The starting design is an 82-residue minibinder that lays its first strand and second helix against an acyl carrier protein from an Actinomycetes bacterium.

Target sequence: MIEVKIDVKLTSDRQLLNTDPVDIFDALAEVFFDDESVTEQDMAADYGIMKIDMDMWVSTNSVEEAFAIGVQAVKAAISAAAKQVPWVSAEIDSISAGQLEAA

Starting binder sequence: VDLERERRRIKEALSLIPPGGEIRHIRSKSIEIARRGRVYDEFRLEIFDGDGRQLYVFRTANKEEAFAVLRVLLDALRERLQ

Predicted structure:
Amino acid sequence: MIEVKIDVKLTSDRQLLNTDPVDIFDALAEVFFDDESVTEQDMAADYGIMKIDMDMWVSTNSVEEAFAIGVQAVKAAISAAAKQVPWVSAEIDSISAGQLEAA
Amino acid sequence: VDLERERRRIKEALSLIPPGGEIRHIRSKSIEIARRGRVYDEFRLEIFDGDGRQLYVFRTANKEEAFAVLRVLLDALRERLQ
């Protein structure tokens, strides 16, 4: 299995309310944890820098495939969140994928 | 009833974090045990302070329960931020 870690940055074309990051986290979680293409979903938020970490594991031996599946999972969550909180944009800021070292 | 207890625990944990900028971690995890061909989910909702100290944890294998508690946590956070 390959771990994929995706950082999501929140931006807006207007001044964000203090609660907007919480609303986005809520919306992202509703979709991300129901996504069956990934496992071991882990979400954390850092509201001081407006960043949400979305981590998962993908059942594959290909880093390229894990990257593609992880990006698709996060993009699906972002798309759904945009319908609920359309004044806040969530963008993928960074991606890392790594294979768990066999012991 | 259990949600009211968790709401109280969450509010107590959040009160230990200074307002206005401390890093918070809200986490939920699932664990897959593929060796036996079974999927086992364990959801963990956690609150950490800026020093990495765990101030709250809730664990369940029930997804509906996990999301109900997550909703309570997010609502408590909204109230604090307003």

Along the binder's strand, Ile26 rests on target Tyr47, Ser28 meets target Phe33, and Arg27 forms a salt bridge with target Asp42. From the binder's helix, Phe67, Leu74 and Leu77 cover a hydrophobic surface that includes target Val22, Phe25, Phe33 and Tyr47. Around them, binder Lys63, Arg71 and Arg78 pair with the target's acidic Asp23, Asp26, Glu30 and Asp34. All structures and changes in binding described here come from computation, not experiment.

## Design 1

Changing binder His25 to Ser, Arg27 to Met and Phe43 to Trp gives a far poorer predicted binder than the starting design, which serves as the baseline. No reliable pose emerges. Methionine cannot keep the salt bridge to target Asp42, and tryptophan adds bulk near target Phe33, but the three effects cannot be separated. The substitutions are discarded.

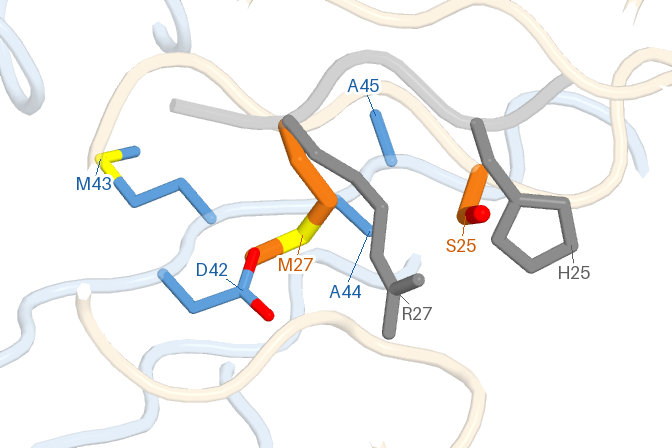
Arg27 to Met and His25 to Ser, overlaid on the baseline pose, with old side chains gray, new ones orange, and target Asp42, Met43, Ala44 and Ala45 blue. Throughout, dashed lines are the polar contacts of just the one model drawn; a bond that most other predictions lack is treated as absent in the text.

## Design 2

With binder Ile23 to Met, Glu32 to Tyr and Lys63 to Asp, predicted affinity decreases sharply. The binder cannot be placed with confidence. Putting an acid where Lys63 pairs with target Asp34 could turn attraction into repulsion, although the other substitutions may contribute. The baseline stands.

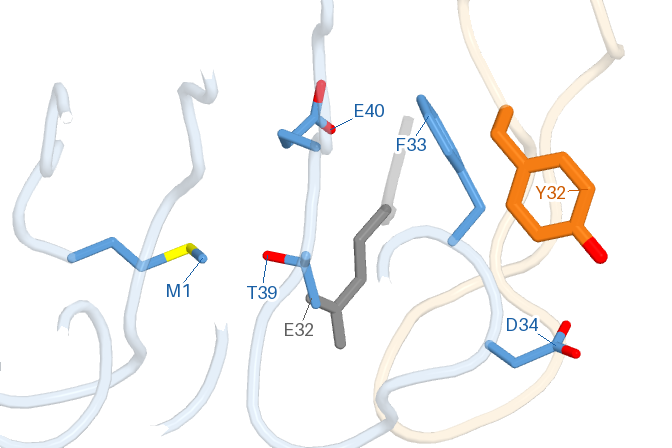
Glu32 to Tyr, overlaid on the baseline pose, with target Phe33, Asp34, Thr39 and Glu40.

## Design 3

Binder Ser28 to Leu, in the first strand, greatly improves the modelled interface. Where serine meets only target Phe33, leucine reaches both that ring and target Phe25. The pose shifts, and backbone hydrogen bonds form from binder Leu28 to target Met43 and from binder Ile26 to target Ala45. Binder Phe43 and Leu70 also settle against target Phe33 and Phe25, respectively.

A hydrophobic side chain on this aromatic patch probably anchors the binder's strand where it can pair with the target's. This design becomes the baseline.

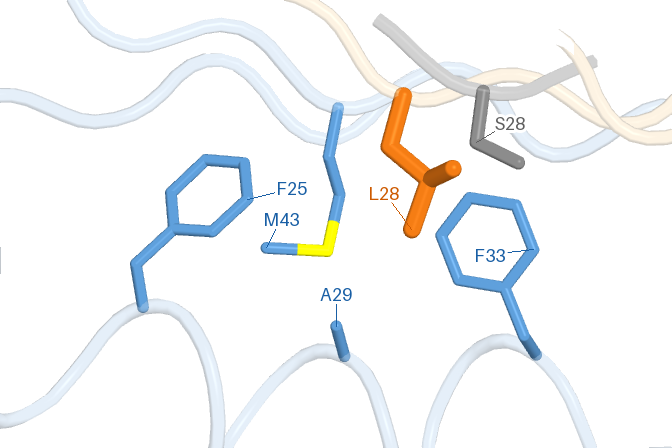
Ser28 to Leu, with target Phe25, Ala29, Phe33 and Met43.

## Design 4

In the binder's second helix, Leu77 to Ile is predicted to be tolerated, with little change either way. Leucine touches target Val22 and Tyr47, whereas isoleucine, which branches closer to the backbone, reaches only the valine. This particular tyrosine contact seems dispensable, but with nothing gained the baseline keeps leucine.

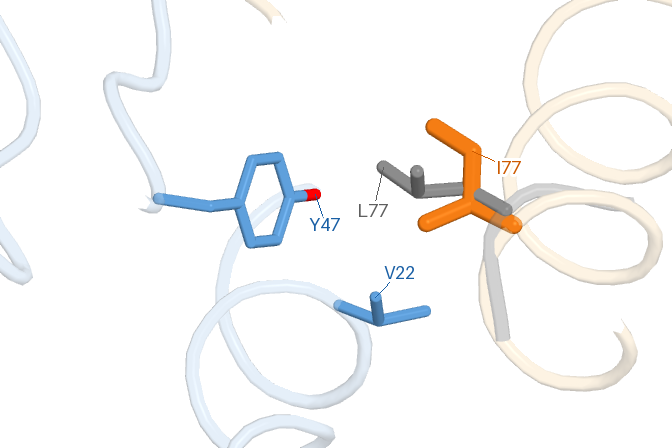
Leu77 to Ile, with target Val22 and Tyr47.

## Design 5

The design carrying Glu32 to Leu, in the first strand, is expected to be a weaker binder. Leucine still lies against target Glu40 and removes a close pairing of negative charges, so local chemistry does not explain the result. Elsewhere, binder Arg78 gains a salt bridge to target Asp26, but binder Leu70 and Leu81 lose their packing on target Phe25 and Thr19. Those losses may outweigh the gains, and Glu32 stays.

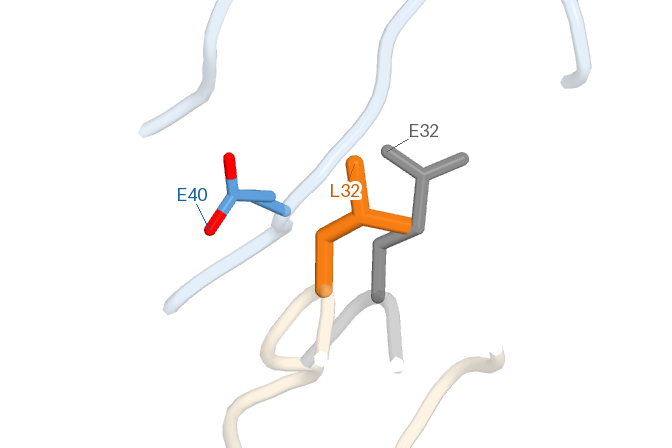
Glu32 to Leu, beside target Glu40.

## Design 6

Predicted affinity increases when binder Glu22 to Asn is combined with Arg24 to Gln. Position 22, in a loop, has no lasting target contact before or after, and position 24 only grazes the target around Ala45 and Asp46. A hydrogen bond involving the backbone appears between binder Glu32 and target Glu40, but contacts at the substituted sites offer no clear explanation. Both substitutions enter the baseline.

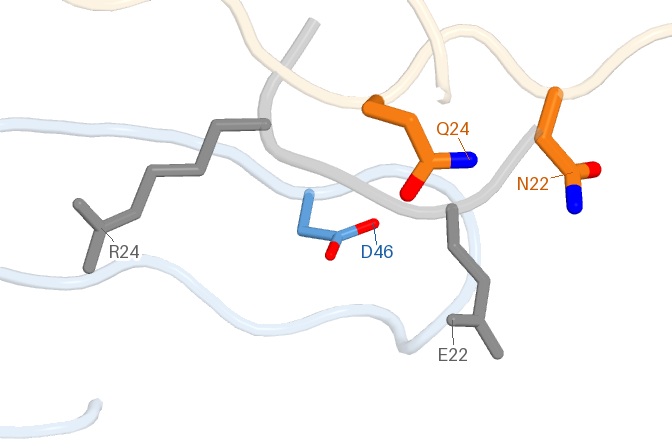
Arg24 to Gln and Glu22 to Asn, with target Asp46 and the old binder overlaid on the new pose.

## Design 7

Binder Arg27 to Asn is predicted to be severely damaging. Asparagine keeps the contact with target Ala44 but, being short and neutral, gives up the salt bridge to target Asp42. Binder Ile26 and Leu28 also come away from target Phe25, and new packing by binder Ile23 and His25 does not compensate. In this pose the salt bridge appears to help seat the strand, so the baseline retains arginine.

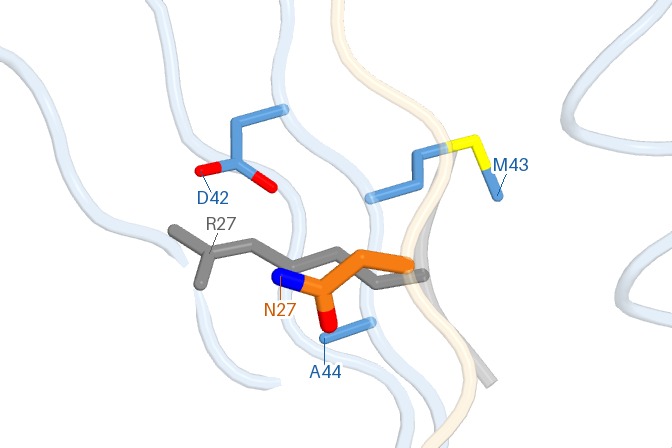
Arg27 to Asn, with target Asp42, Met43 and Ala44.

## Design 8

The modelled interface deteriorates greatly with binder His25 to Ser, Leu28 to Ser and Phe43 to Trp. There is no dependable pose to inspect. Removing the leucine that spans target Phe25 and Phe33 is a plausible cause, given Design 3, though the other two substitutions may share responsibility. None is carried forward.

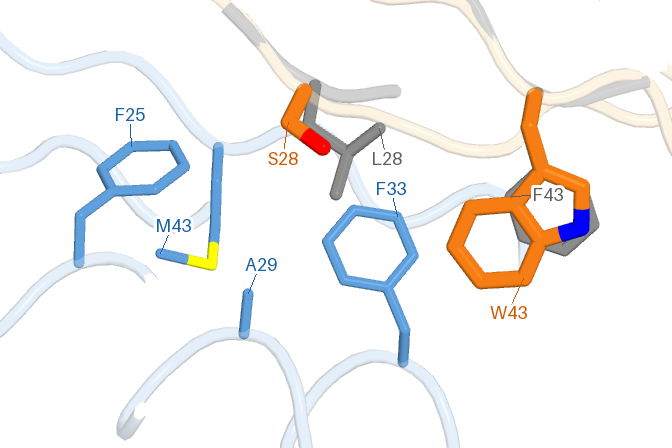
Leu28 to Ser and Phe43 to Trp, overlaid on the baseline pose, with target Phe25, Ala29, Phe33 and Met43.

## Design 9

On its own, binder Glu32 to Tyr yields a poorer predicted binder. Tyrosine lies against target Thr39 and Glu40 and hydrogen bonds to the threonine, but the backbone hydrogen bond with target Glu40 disappears. Binder Leu28 and Leu70 lose contact with target Phe25, as does binder Leu81 with target Thr19. As in Design 5, lost packing elsewhere seems to outweigh the new contacts, and the glutamate remains.

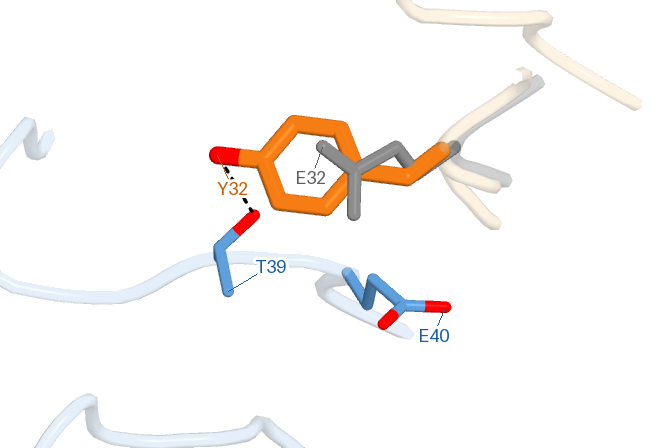
Glu32 to Tyr, with target Thr39 and Glu40.

## Design 10

Phe43 to Met, in the binder's second strand, leaves predicted affinity about the same. Both side chains rest on target Phe33, suggesting that this contact needs hydrophobic surface more than a second aromatic ring. The baseline is unchanged.

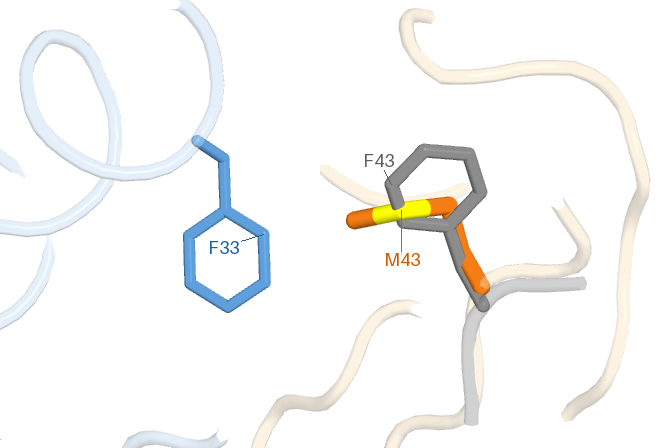
Phe43 to Met, beside target Phe33.

## Design 11

With Arg78 to Phe in the second helix, the design is expected to be a much weaker binder. In the baseline, arginine lies along target Val22 and forms a salt bridge with target Asp23. Phenylalanine offers no charge to this acidic helix, which is a likely reason, although the variant has no trustworthy pose to confirm it. Arginine is kept.

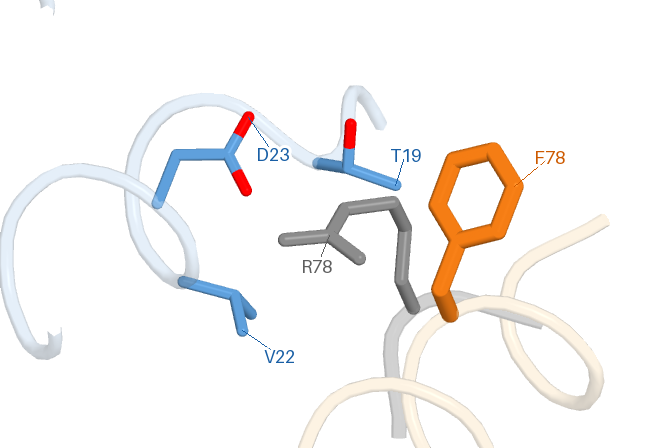
Arg78 to Phe, with target Thr19, Val22 and Asp23.

## Design 12

Three substitutions in the binder's first strand, Gln24 to Tyr, Arg27 to Met and Leu28 to Ser, together give a better predicted binder. Met27 takes over the former role of Leu28, covering target Phe25 and Phe33 and pairing its backbone with target Met43. Ser28 now lies against target Asp42, and Tyr24 against target Asp46. Binder His25 replaces Ile26 as the backbone partner of target Ala45, while binder Ile23 gains a backbone hydrogen bond with target Tyr47.

These exchanges indicate that the strand has slipped by one residue. That would explain why losing arginine and leucine is acceptable here, unlike in Designs 7 and 8: the aromatic patch receives its hydrophobic anchor from a different position. No single substitution can take the credit, and all three pass into the baseline.

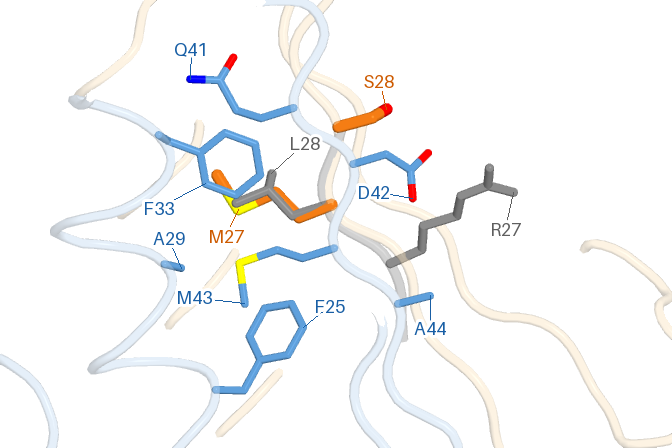
Arg27 to Met and Leu28 to Ser, with target Phe25, Phe33, Asp42, Met43 and neighbouring residues.

## Design 13

Predicted affinity decreases with binder His25 to Phe. The backbone hydrogen bond with target Ala45 and the contact with target Phe25 survive, but packing against target Ala45 and Tyr47 is lost. So is a hydrogen bond to that tyrosine, which a phenyl ring cannot supply. The site appears to suit a polar group, and the substitution is dropped.

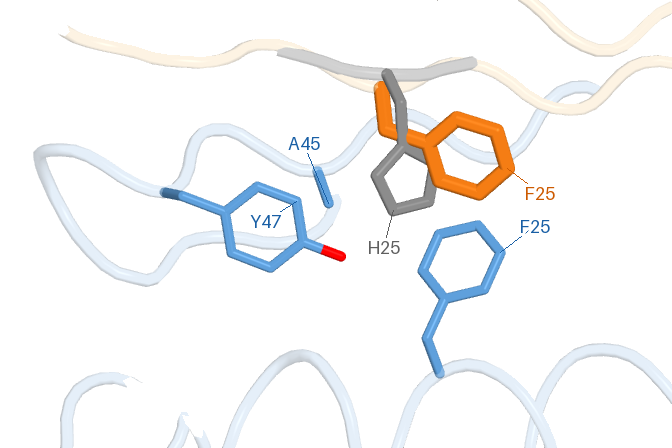
Binder His25 to Phe, with target Phe25, Ala45 and Tyr47.

## Design 14

Binder His25 to Ser is predicted to be advantageous. Serine gives up histidine's packing on target Phe25 and Ala45, yet preserves the backbone pairing and both touches and hydrogen bonds to target Tyr47. Together with Design 13, this suggests that a small polar group serves better than a ring.

The same substitution is present in Designs 1 and 8, but with other changes and on baselines where this position hardly reaches the target. A poor prediction for a combination therefore need not apply to each member. Ser25 joins the baseline.

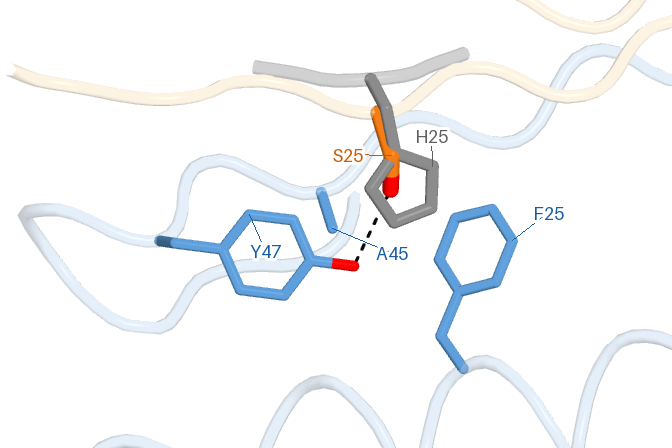
Binder His25 to Ser, with target Phe25, Ala45 and Tyr47.

## Design 15

Changing binder Ile23 to Lys makes the modelled interface deteriorate sharply. No convincing pose remains. Isoleucine rests on target Tyr47 and pairs with its backbone, and its branched, hydrophobic side chain is well suited to a strand. Flexible, charged lysine probably supports this arrangement less well, even on an acidic target. The baseline keeps isoleucine.

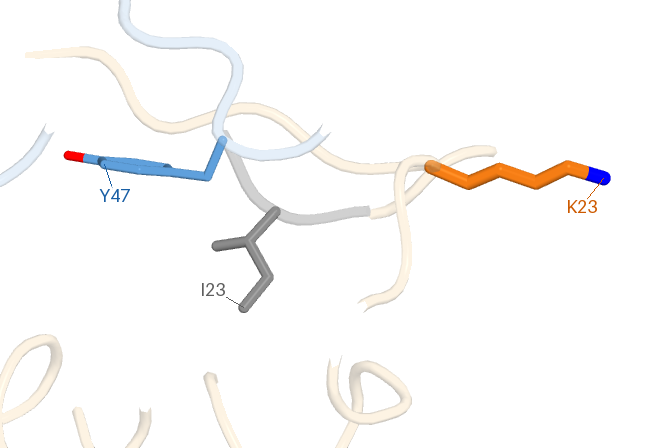
Ile23 to Lys, overlaid on the baseline pose, with target Tyr47.

## Design 16

Glu4 to Asp, in the binder's first helix, makes no appreciable difference to predicted affinity. Neither residue has a persistent contact with the target, and the charge is conserved. The substitution is not adopted.

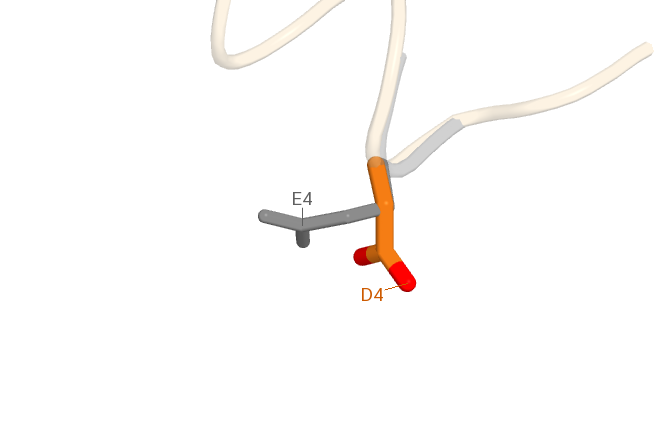
Glu4 to Asp, with no target residue near enough to be drawn.

## Design 17

Lys63 to Asn, in the binder's second helix, produces a roughly equivalent predicted binder. The salt bridge to target Asp34 gives way to a glancing contact, so this ion pair apparently contributes little. Removing a charge differs from reversing it, however, and the role of aspartate in Design 2 stays unresolved. Lysine is retained.

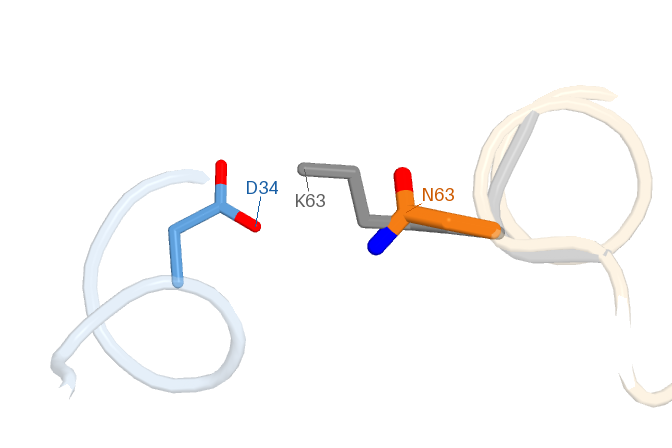
Lys63 to Asn, beside target Asp34.

The best design overall is Design 14, which has a confidently modelled interface and is expected to be a much stronger binder than the starting design. It carries Glu22 to Asn, Arg24 to Tyr, His25 to Ser and Arg27 to Met, with position 28 back at its original serine.

Final binder sequence: VDLERERRRIKEALSLIPPGGNIYSIMSKSIEIARRGRVYDEFRLEIFDGDGRQLYVFRTANKEEAFAVLRVLLDALRERLQ

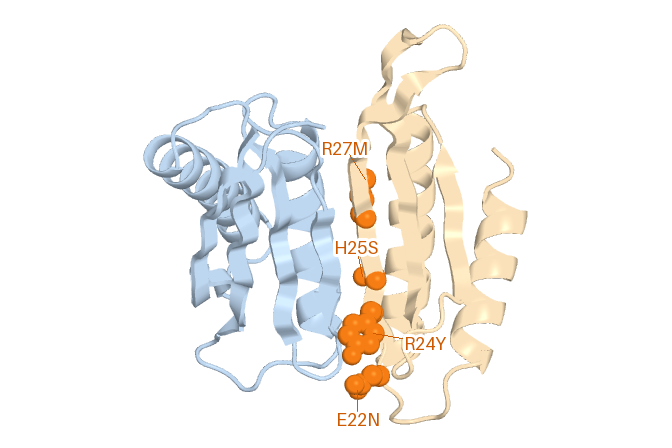
The final complex, with the target pale blue, the binder pale orange and side chains that differ from the start as orange spheres.

The predictions favor a binder whose strand pairs with the target backbone at Gln41, Met43, Ala45 and Tyr47 while setting a hydrophobic side chain on target Phe25 and Phe33. Binder Met27 provides that anchor in the final alignment, and Leu28 in the earlier one. Beside target Tyr47, they favor hydrophobic isoleucine at binder position 23 and a small hydrogen-bonding residue at 25. On the binder's helix, the best model keeps Phe67, Leu70, Leu74, Leu77 and Leu81 as a hydrophobic face, with Arg71 and Arg78 meeting the target's acids, although of these only positions 77 and 78 are tested. Similar hydrophobic residues are tolerated at binder positions 43 and 77, as is neutral asparagine at 63.

The predictions argue against lysine at binder position 23, phenylalanine at 25 or 78, and, at least in the earlier alignment, leucine or tyrosine at 32. They also disfavor giving up the strand's salt bridge or its hydrophobic anchor unless the strand realigns to keep the target's aromatic patch covered.